The target is the putative septation protein SpoVG from Oscillospiraceae.

Target sequence: MEITDIKVKPLQGYPRLKAIVSITLDDQLIINDIRLIETGNKTVIDFPKDTFARIHNKESFVPVPELRKTLEATAVRAYQESIGGQKNV

Starting antibody Fv, with heavy (HC) and light (LC) chains each numbered sequentially: VH: EVQLVESGGGLVKPGGSLRLSCAASGFTFSSFHMSWVRQTPEKRLEWVATINKGGDEKYFPDSVQGRFTISRDNAKNSLYLQMNSLRAEDTAVYYCARGEVVGWFGGIESWGQGTTVTVSS VL: DIVMTQTPLSLSVTPGQPASISCKSSQSVEKSDGISELNWYLQKPGQSPQLLIYLGDDRLSGVPDRFSGSGSGTDFTLKISRVEAEDVGVYYCLQTHQFPLTFGGGTKVEIK

Co-folded model of the target and the binder:
């Protein structure tokens, strides 16, 4: 399973909530509305919960630990690249 | 700057109906989930309704389910609350509220000034 | 439904002194990734509520740094390190973890 695209929309106004992220897996599945949140010494990718999950207190997306690490590293890198082009105003 | 302006409040008898409107400006309306929140005379805040960006998902607490409906017109930057079968306990200031850009139902970031609904004989 | 309980109900504070407000939920509002879905709002006299703290501890830009949020799971605290006259109002917590969305009952902060 490969990350075949990632889109990052940096946010302002929330110092720890850095961005909204969309990730495409194997050019076949797009996951939208992922939150990139800085917490403690780490940055967390925070997956959306659908309505059923919100009513029943369930999770909609549960990446296995190895994939989660890869997704987080990729999202952090993409975020840093997105804000690097916006520096020096 | 974000602006949310509610209208349509007033005095209504029990069993009556009112339609509230919220005019939005200063942001891309279609990019945000929207909510109605009411504040009772006792100053309690109660969530009343949420509608997603596209207008096809709508959620309500049991207290208003089946009596209230929420809608939006993204072309007119407008949010609506249709309130039917009104009861005395629906008396409140009704706020139009914008969610966070991230918040799939996650938050209530910006609030209007409110419109007062009084349900009394 | 998740019940949000705030304490104290009211608080009178000498200017420049700290204040602490507790919000407790009847169930955890923490996602499996450790993110708590708890916000704090201030309603100043004659105004509508305004968001201060997002997701337990993320103080919005423009909110003075004397405000801080902490806690996780079911126990959350809003602290004001030095209360100023402009901080007067009613503070509310909100959980967005689960429908229905539920607010705490409010904590009124006054200057004495």

All structures and outcomes here are computed predictions, and none has been measured in an experiment.

## Mutant 1

HC K58T + HC V102G + LC K31T has a strongly negative predicted effect, and the starting design stays. Originally, HC V102 touches target L17, I20 and R35, LC K31 forms a salt bridge with target D46, and HC K58 has no stable contact. The mutant cannot be placed reliably, so its contacts offer no explanation.

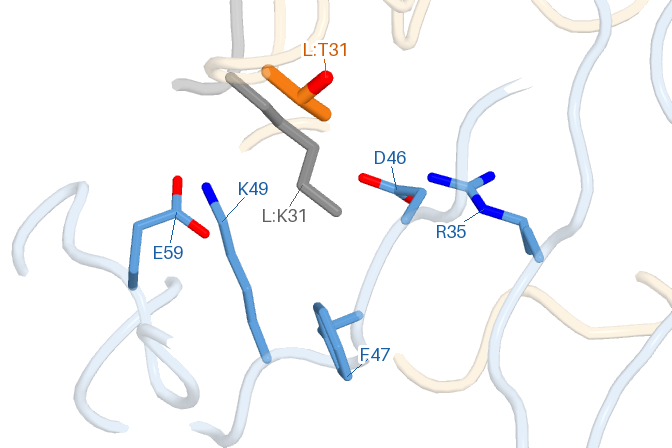
LC K31T near target R35, D46 and K49, with the old side chain gray, the new one orange and target residues blue. The close-ups each come from a single predicted structure, whose polar contacts are dashed; the text follows the consensus of the predictions, so the two can differ.

## Mutant 2

With HC V101P + HC V102G + LC L55I, computed binding goes up, making this the best design so far. In CDR-H3, proline keeps target L11 and adds Y14, while glycine gives up most of valine's contacts. LC I55 settles against target I37, which leucine only grazed. Better hydrophobic fit may explain the gain.

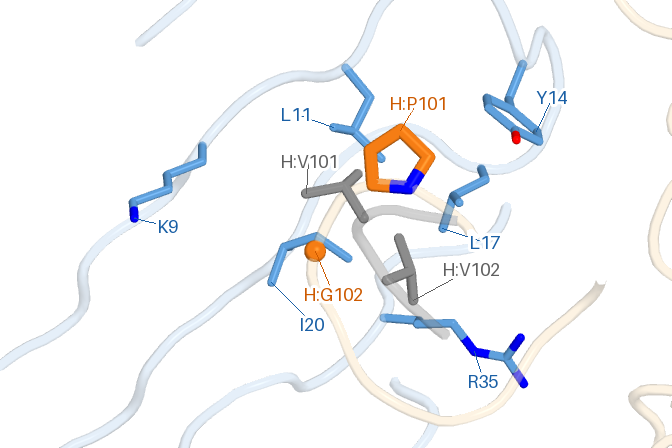
HC V101P + HC V102G near target L11, Y14, L17 and I20.

## Mutant 3

LC I55W + LC D57Y is expected to be a weaker binder and is dropped. Tryptophan extends to target R16 and L17, while tyrosine replaces a salt bridge to R16 with a hydrogen bond. LC K31 also loses contacts around target D46, suggesting that these bulky CDR-L2 residues disturb the fit elsewhere.

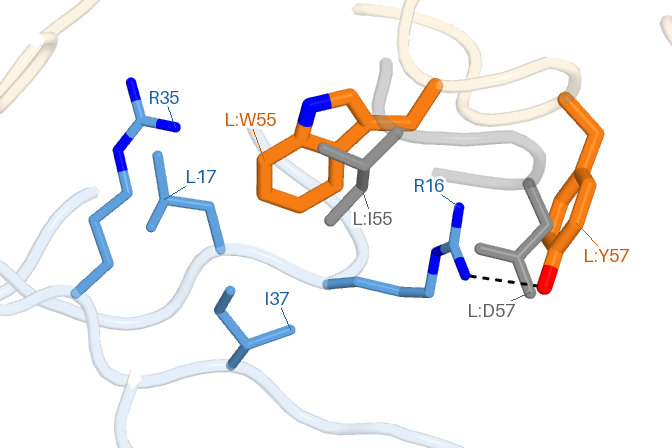
LC I55W + LC D57Y near target R16, L17 and I37.

## Mutant 4

For HC K53R + LC D57H, the predicted effect is negative, so mutant 2 stands. Arginine preserves lysine's salt bridge to target D33. Histidine still touches target R16 but forms no salt bridge, and LC E37 loses its own with target R35. Weaker charge pairing is the likely cost.

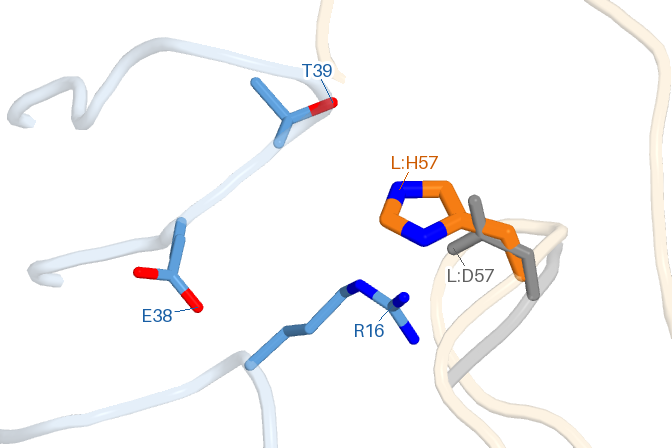
LC D57H beside target R16.

## Mutant 5

HC F105N + HC E109N + LC S61T is expected to be a stronger binder, and all three swaps carry forward. Position 105 loses its backbone hydrogen bond to target R54, HC N109 still bonds to target Y14, and LC T61 keeps the backbone link to target G13. LC S32 gains a hydrogen bond to target E59, but the contacts give no clear cause.

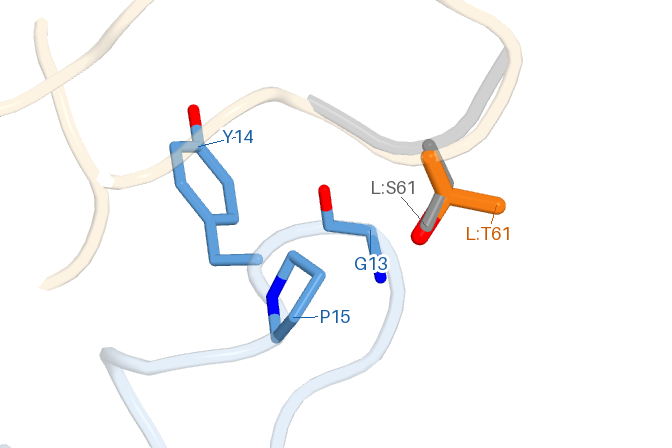
LC S61T beside target G13, Y14 and P15.

## Mutant 6

Computed binding goes down sharply with HC G102A + LC D58E + LC T61I, and mutant 5 is retained. Alanine adds contact with target I20 and R35, glutamate keeps aspartate's bonds to the target R16 and L17 backbone, and isoleucine reaches target P15. However, the salt bridge from LC E37 to target R35 disappears. The larger side chains may displace their neighbors.

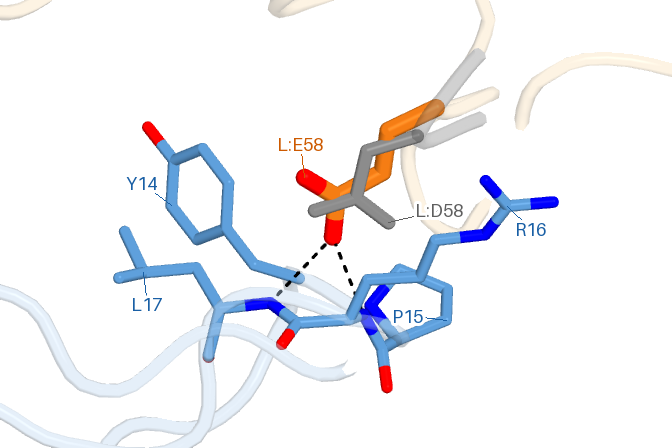
LC D58E against target Y14, P15, R16 and L17.

## Mutant 7

HC K53Y + HC G103Y + LC D33Y is expected to be a much weaker binder and is discarded. HC Y103 gains contact with target D33 and P48, and LC Y33 trades target V44 for R68. Meanwhile, salt bridges vanish from HC position 53 to target D33 and from HC E100 to target R35. The new aromatic contacts apparently cannot compensate.

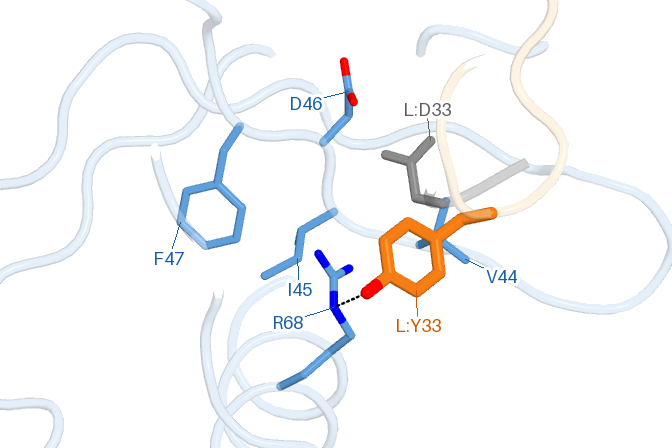
LC D33Y near target V44, D46 and R68.

## Mutant 8

The predicted effect of HC P101L + LC D33E is negative, leaving mutant 5 in place. Leucine meets target I20 instead of L11 and Y14. Glutamate loses aspartate's contact with target V44, and neighboring LC S32 lets go of target E59. Either swap could be responsible.

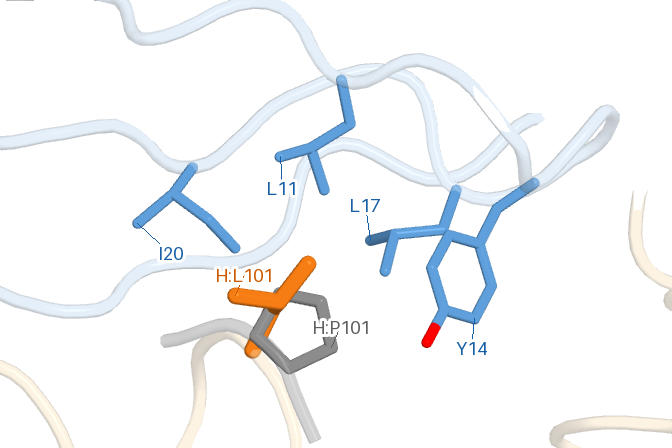
HC P101L among target L11, Y14, L17 and I20.

## Mutant 9

HC K53R + HC N109D has a positive predicted effect and becomes the best design so far. Both positions keep their partners, target D33 and Y14 respectively. Around them, HC Y59 gains target I55, HC P101 reaches target L17, and HC W104 hydrogen-bonds to target T51, suggesting a better-seated heavy chain. K53R also appeared in mutant 4, so a losing combination need not rule out each swap.

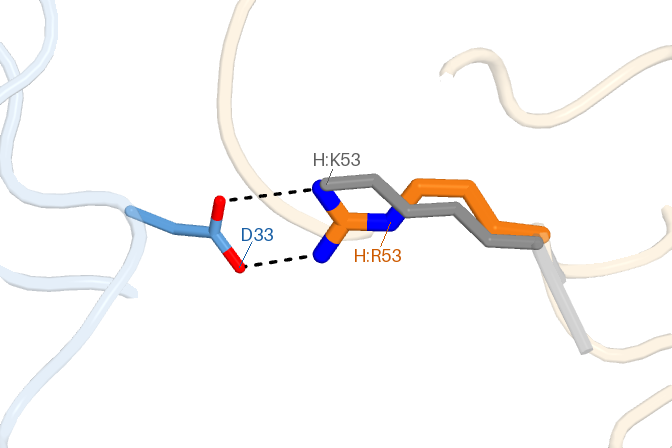
HC K53R beside target D33.

## Mutant 10

With HC N105F + LC D33E, computed binding goes down, and neither swap is kept. Asparagine lay against target R54, whereas phenylalanine merely brushes T51, and HC W104 loses its bonds to both. Glutamate again withdraws from target V44. Weakened contact with the target's helical T51 and R54 plausibly contributes.

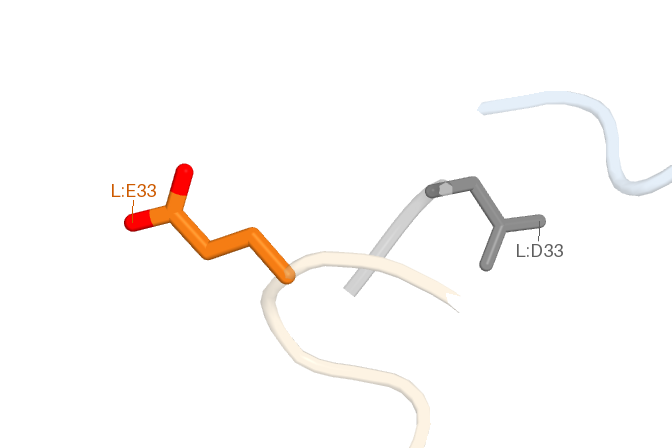
LC D33E, with the old binder overlaid on the new pose and no target residue near enough to draw.

## Mutant 11

LC Y54L + LC T61D is expected to be a weaker binder, so mutant 9 remains. At framework position 54, leucine still touches target Y14 and L17 but lacks the hydroxyl that bonded to R35. LC E37 loses that arginine too. Aspartate keeps the backbone link to target G13 but drops threonine's additional hydrogen bond there.

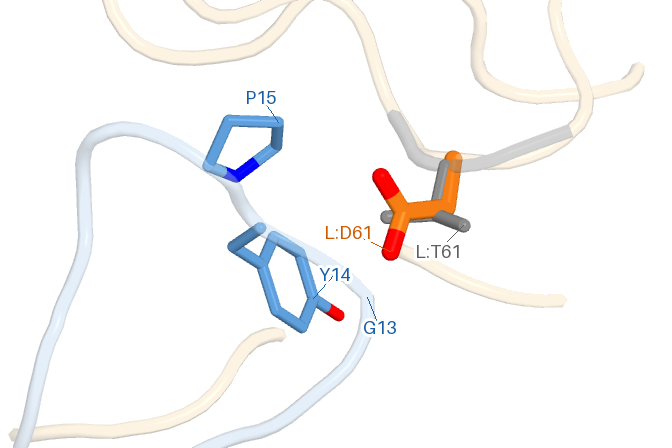
LC T61D beside target G13, Y14 and P15.

## Mutant 12

Computed binding goes up with LC K31T + LC D33S, the new best design so far. In CDR-L1, lysine paired with target D46 but sat near positive R35 and R54, while aspartate faced negative D46. Both replacements hydrogen-bond to D46, and serine also bonds to the target I45 backbone. Small, neutral hydroxyl groups seem to suit this mixed-charge surface. K31T, like V102G, was part of mutant 1, so context matters.

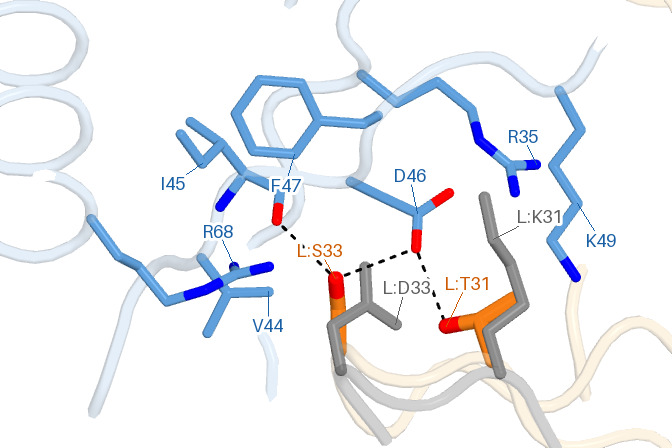
LC K31T + LC D33S near target R35, I45 and D46.

## Mutant 13

The predicted effect is strongly negative for HC G102V + HC G103D + LC I55L, which is set aside. Valine presses against target I20 and D33 where glycine hardly reached, and leucine loosens the contact with target I37. HC D103 puts a negative charge beside target D33, a probable source of repulsion.

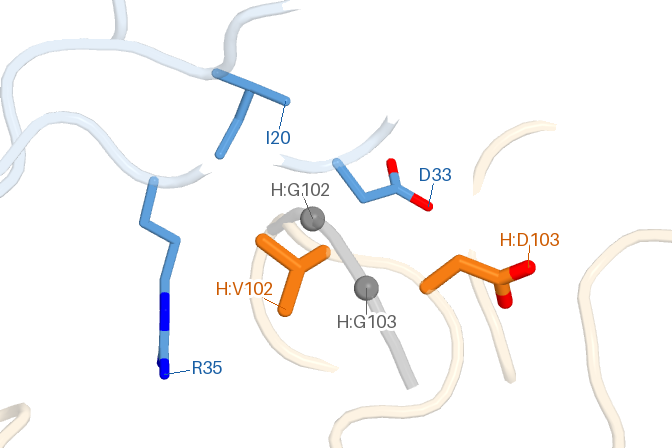
HC G102V + HC G103D near target I20, D33 and R35.

## Mutant 14

LC D58T + LC L60F is expected to be a far weaker binder than mutant 12, which stays. Threonine hydrogen-bonds to target R16 but loses Y14 and aspartate's bonds to the R16 and L17 backbone. Phenylalanine touches target Y14 as leucine did. Losing the grip on this loop's backbone probably matters, though HC E100 also loses target R35.

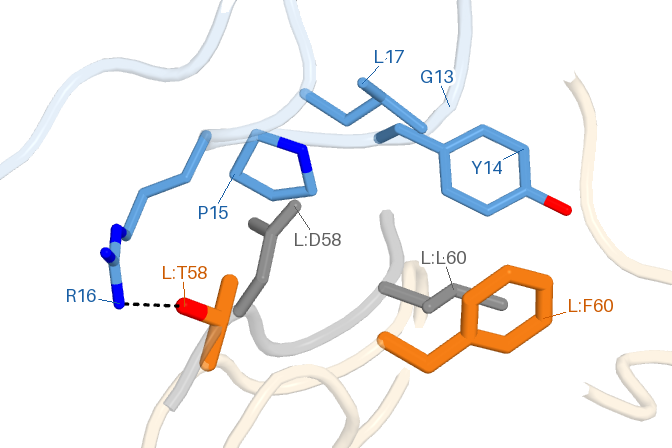
LC D58T + LC L60F along target Y14, P15, R16 and L17.

## Mutant 15

HC Y59I + HC E100D gives a positive predicted effect, and both swaps are adopted. In CDR-H2, isoleucine keeps tyrosine's hydrophobic contact with target I55. The shorter aspartate gives up glutamate's salt bridge to target R35 and only skims Y14. These contacts do not explain the gain.

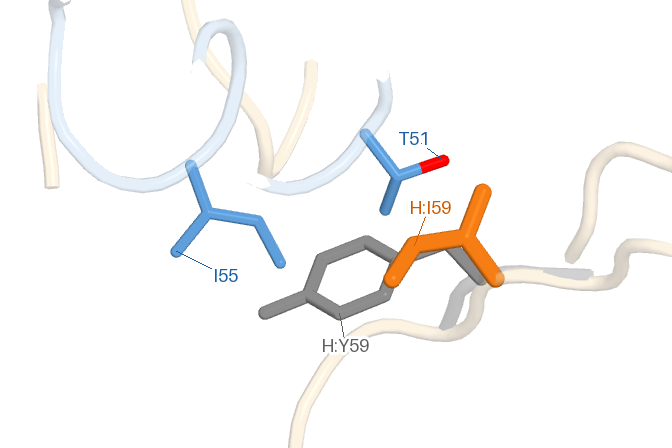
HC Y59I near target T51 and I55.

## Mutant 16

For LC I35T + LC Y54M, computed binding goes down, and mutant 15 holds. Threonine keeps target I37 and D46, adding a hydrogen bond to the latter. Methionine retains target Y14 and L17, but, as in mutant 11, both position 54 and LC E37 lose their bonds to target R35. The tyrosine may help position that arginine.

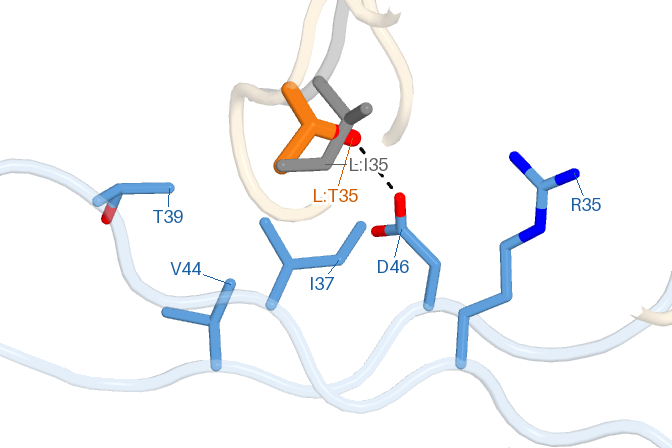
LC I35T among target I37, V44 and D46.

## What the predictions favor

The overall best is mutant 15, expected to be a much stronger binder than the start. It carries HC K53R + Y59I + E100D + V101P + V102G + F105N + E109D and LC K31T + D33S + L55I + S61T.

Final sequences: VH: EVQLVESGGGLVKPGGSLRLSCAASGFTFSSFHMSWVRQTPEKRLEWVATINRGGDEKIFPDSVQGRFTISRDNAKNSLYLQMNSLRAEDTAVYYCARGDPGGWNGGIDSWGQGTTVTVSS VL: DIVMTQTPLSLSVTPGQPASISCKSSQSVETSSGISELNWYLQKPGQSPQLLIYIGDDRLTGVPDRFSGSGSGTDFTLKISRVEAEDVGVYYCLQTHQFPLTFGGGTKVEIK

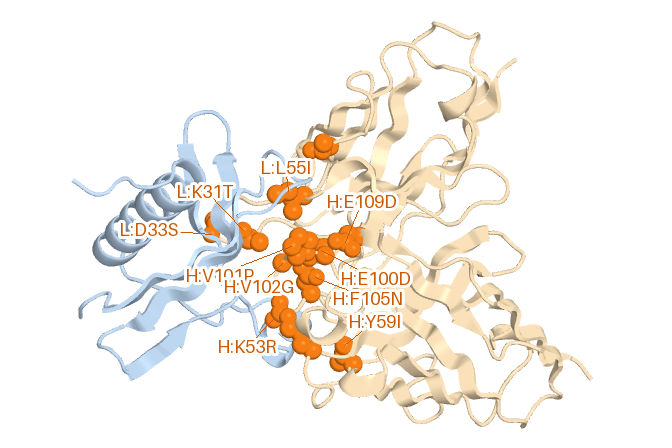
The final complex, with the target pale blue, the binder pale orange and changed side chains as orange spheres.

Because swaps came in groups, individual preferences are inferences. Along the target loop from L11 to L17, the predictions favor proline at HC 101, a hydrogen-bonding partner for target Y14 at HC 109, and aspartates at LC 57 and 58 for target R16 and the nearby backbone.

On the target's strands, they favor LC Y54 and LC E37 holding R35, isoleucines at LC 35 and 55 against I37, and small hydroxyl side chains at LC 31 and 33 facing D46. Target D33 suits a positive partner at HC 53. Helical target T51, R54 and I55 are held by hydrogen bonds from HC E57, HC W104 and the CDR-L3 backbone, with hydrophobic contact from HC I59 and LC F99.

The predictions argue against replacing the glycines at HC 102 and 103, enlarging LC 33, adding negative charge beside target D33, and trading the light chain's salt bridges for bulk.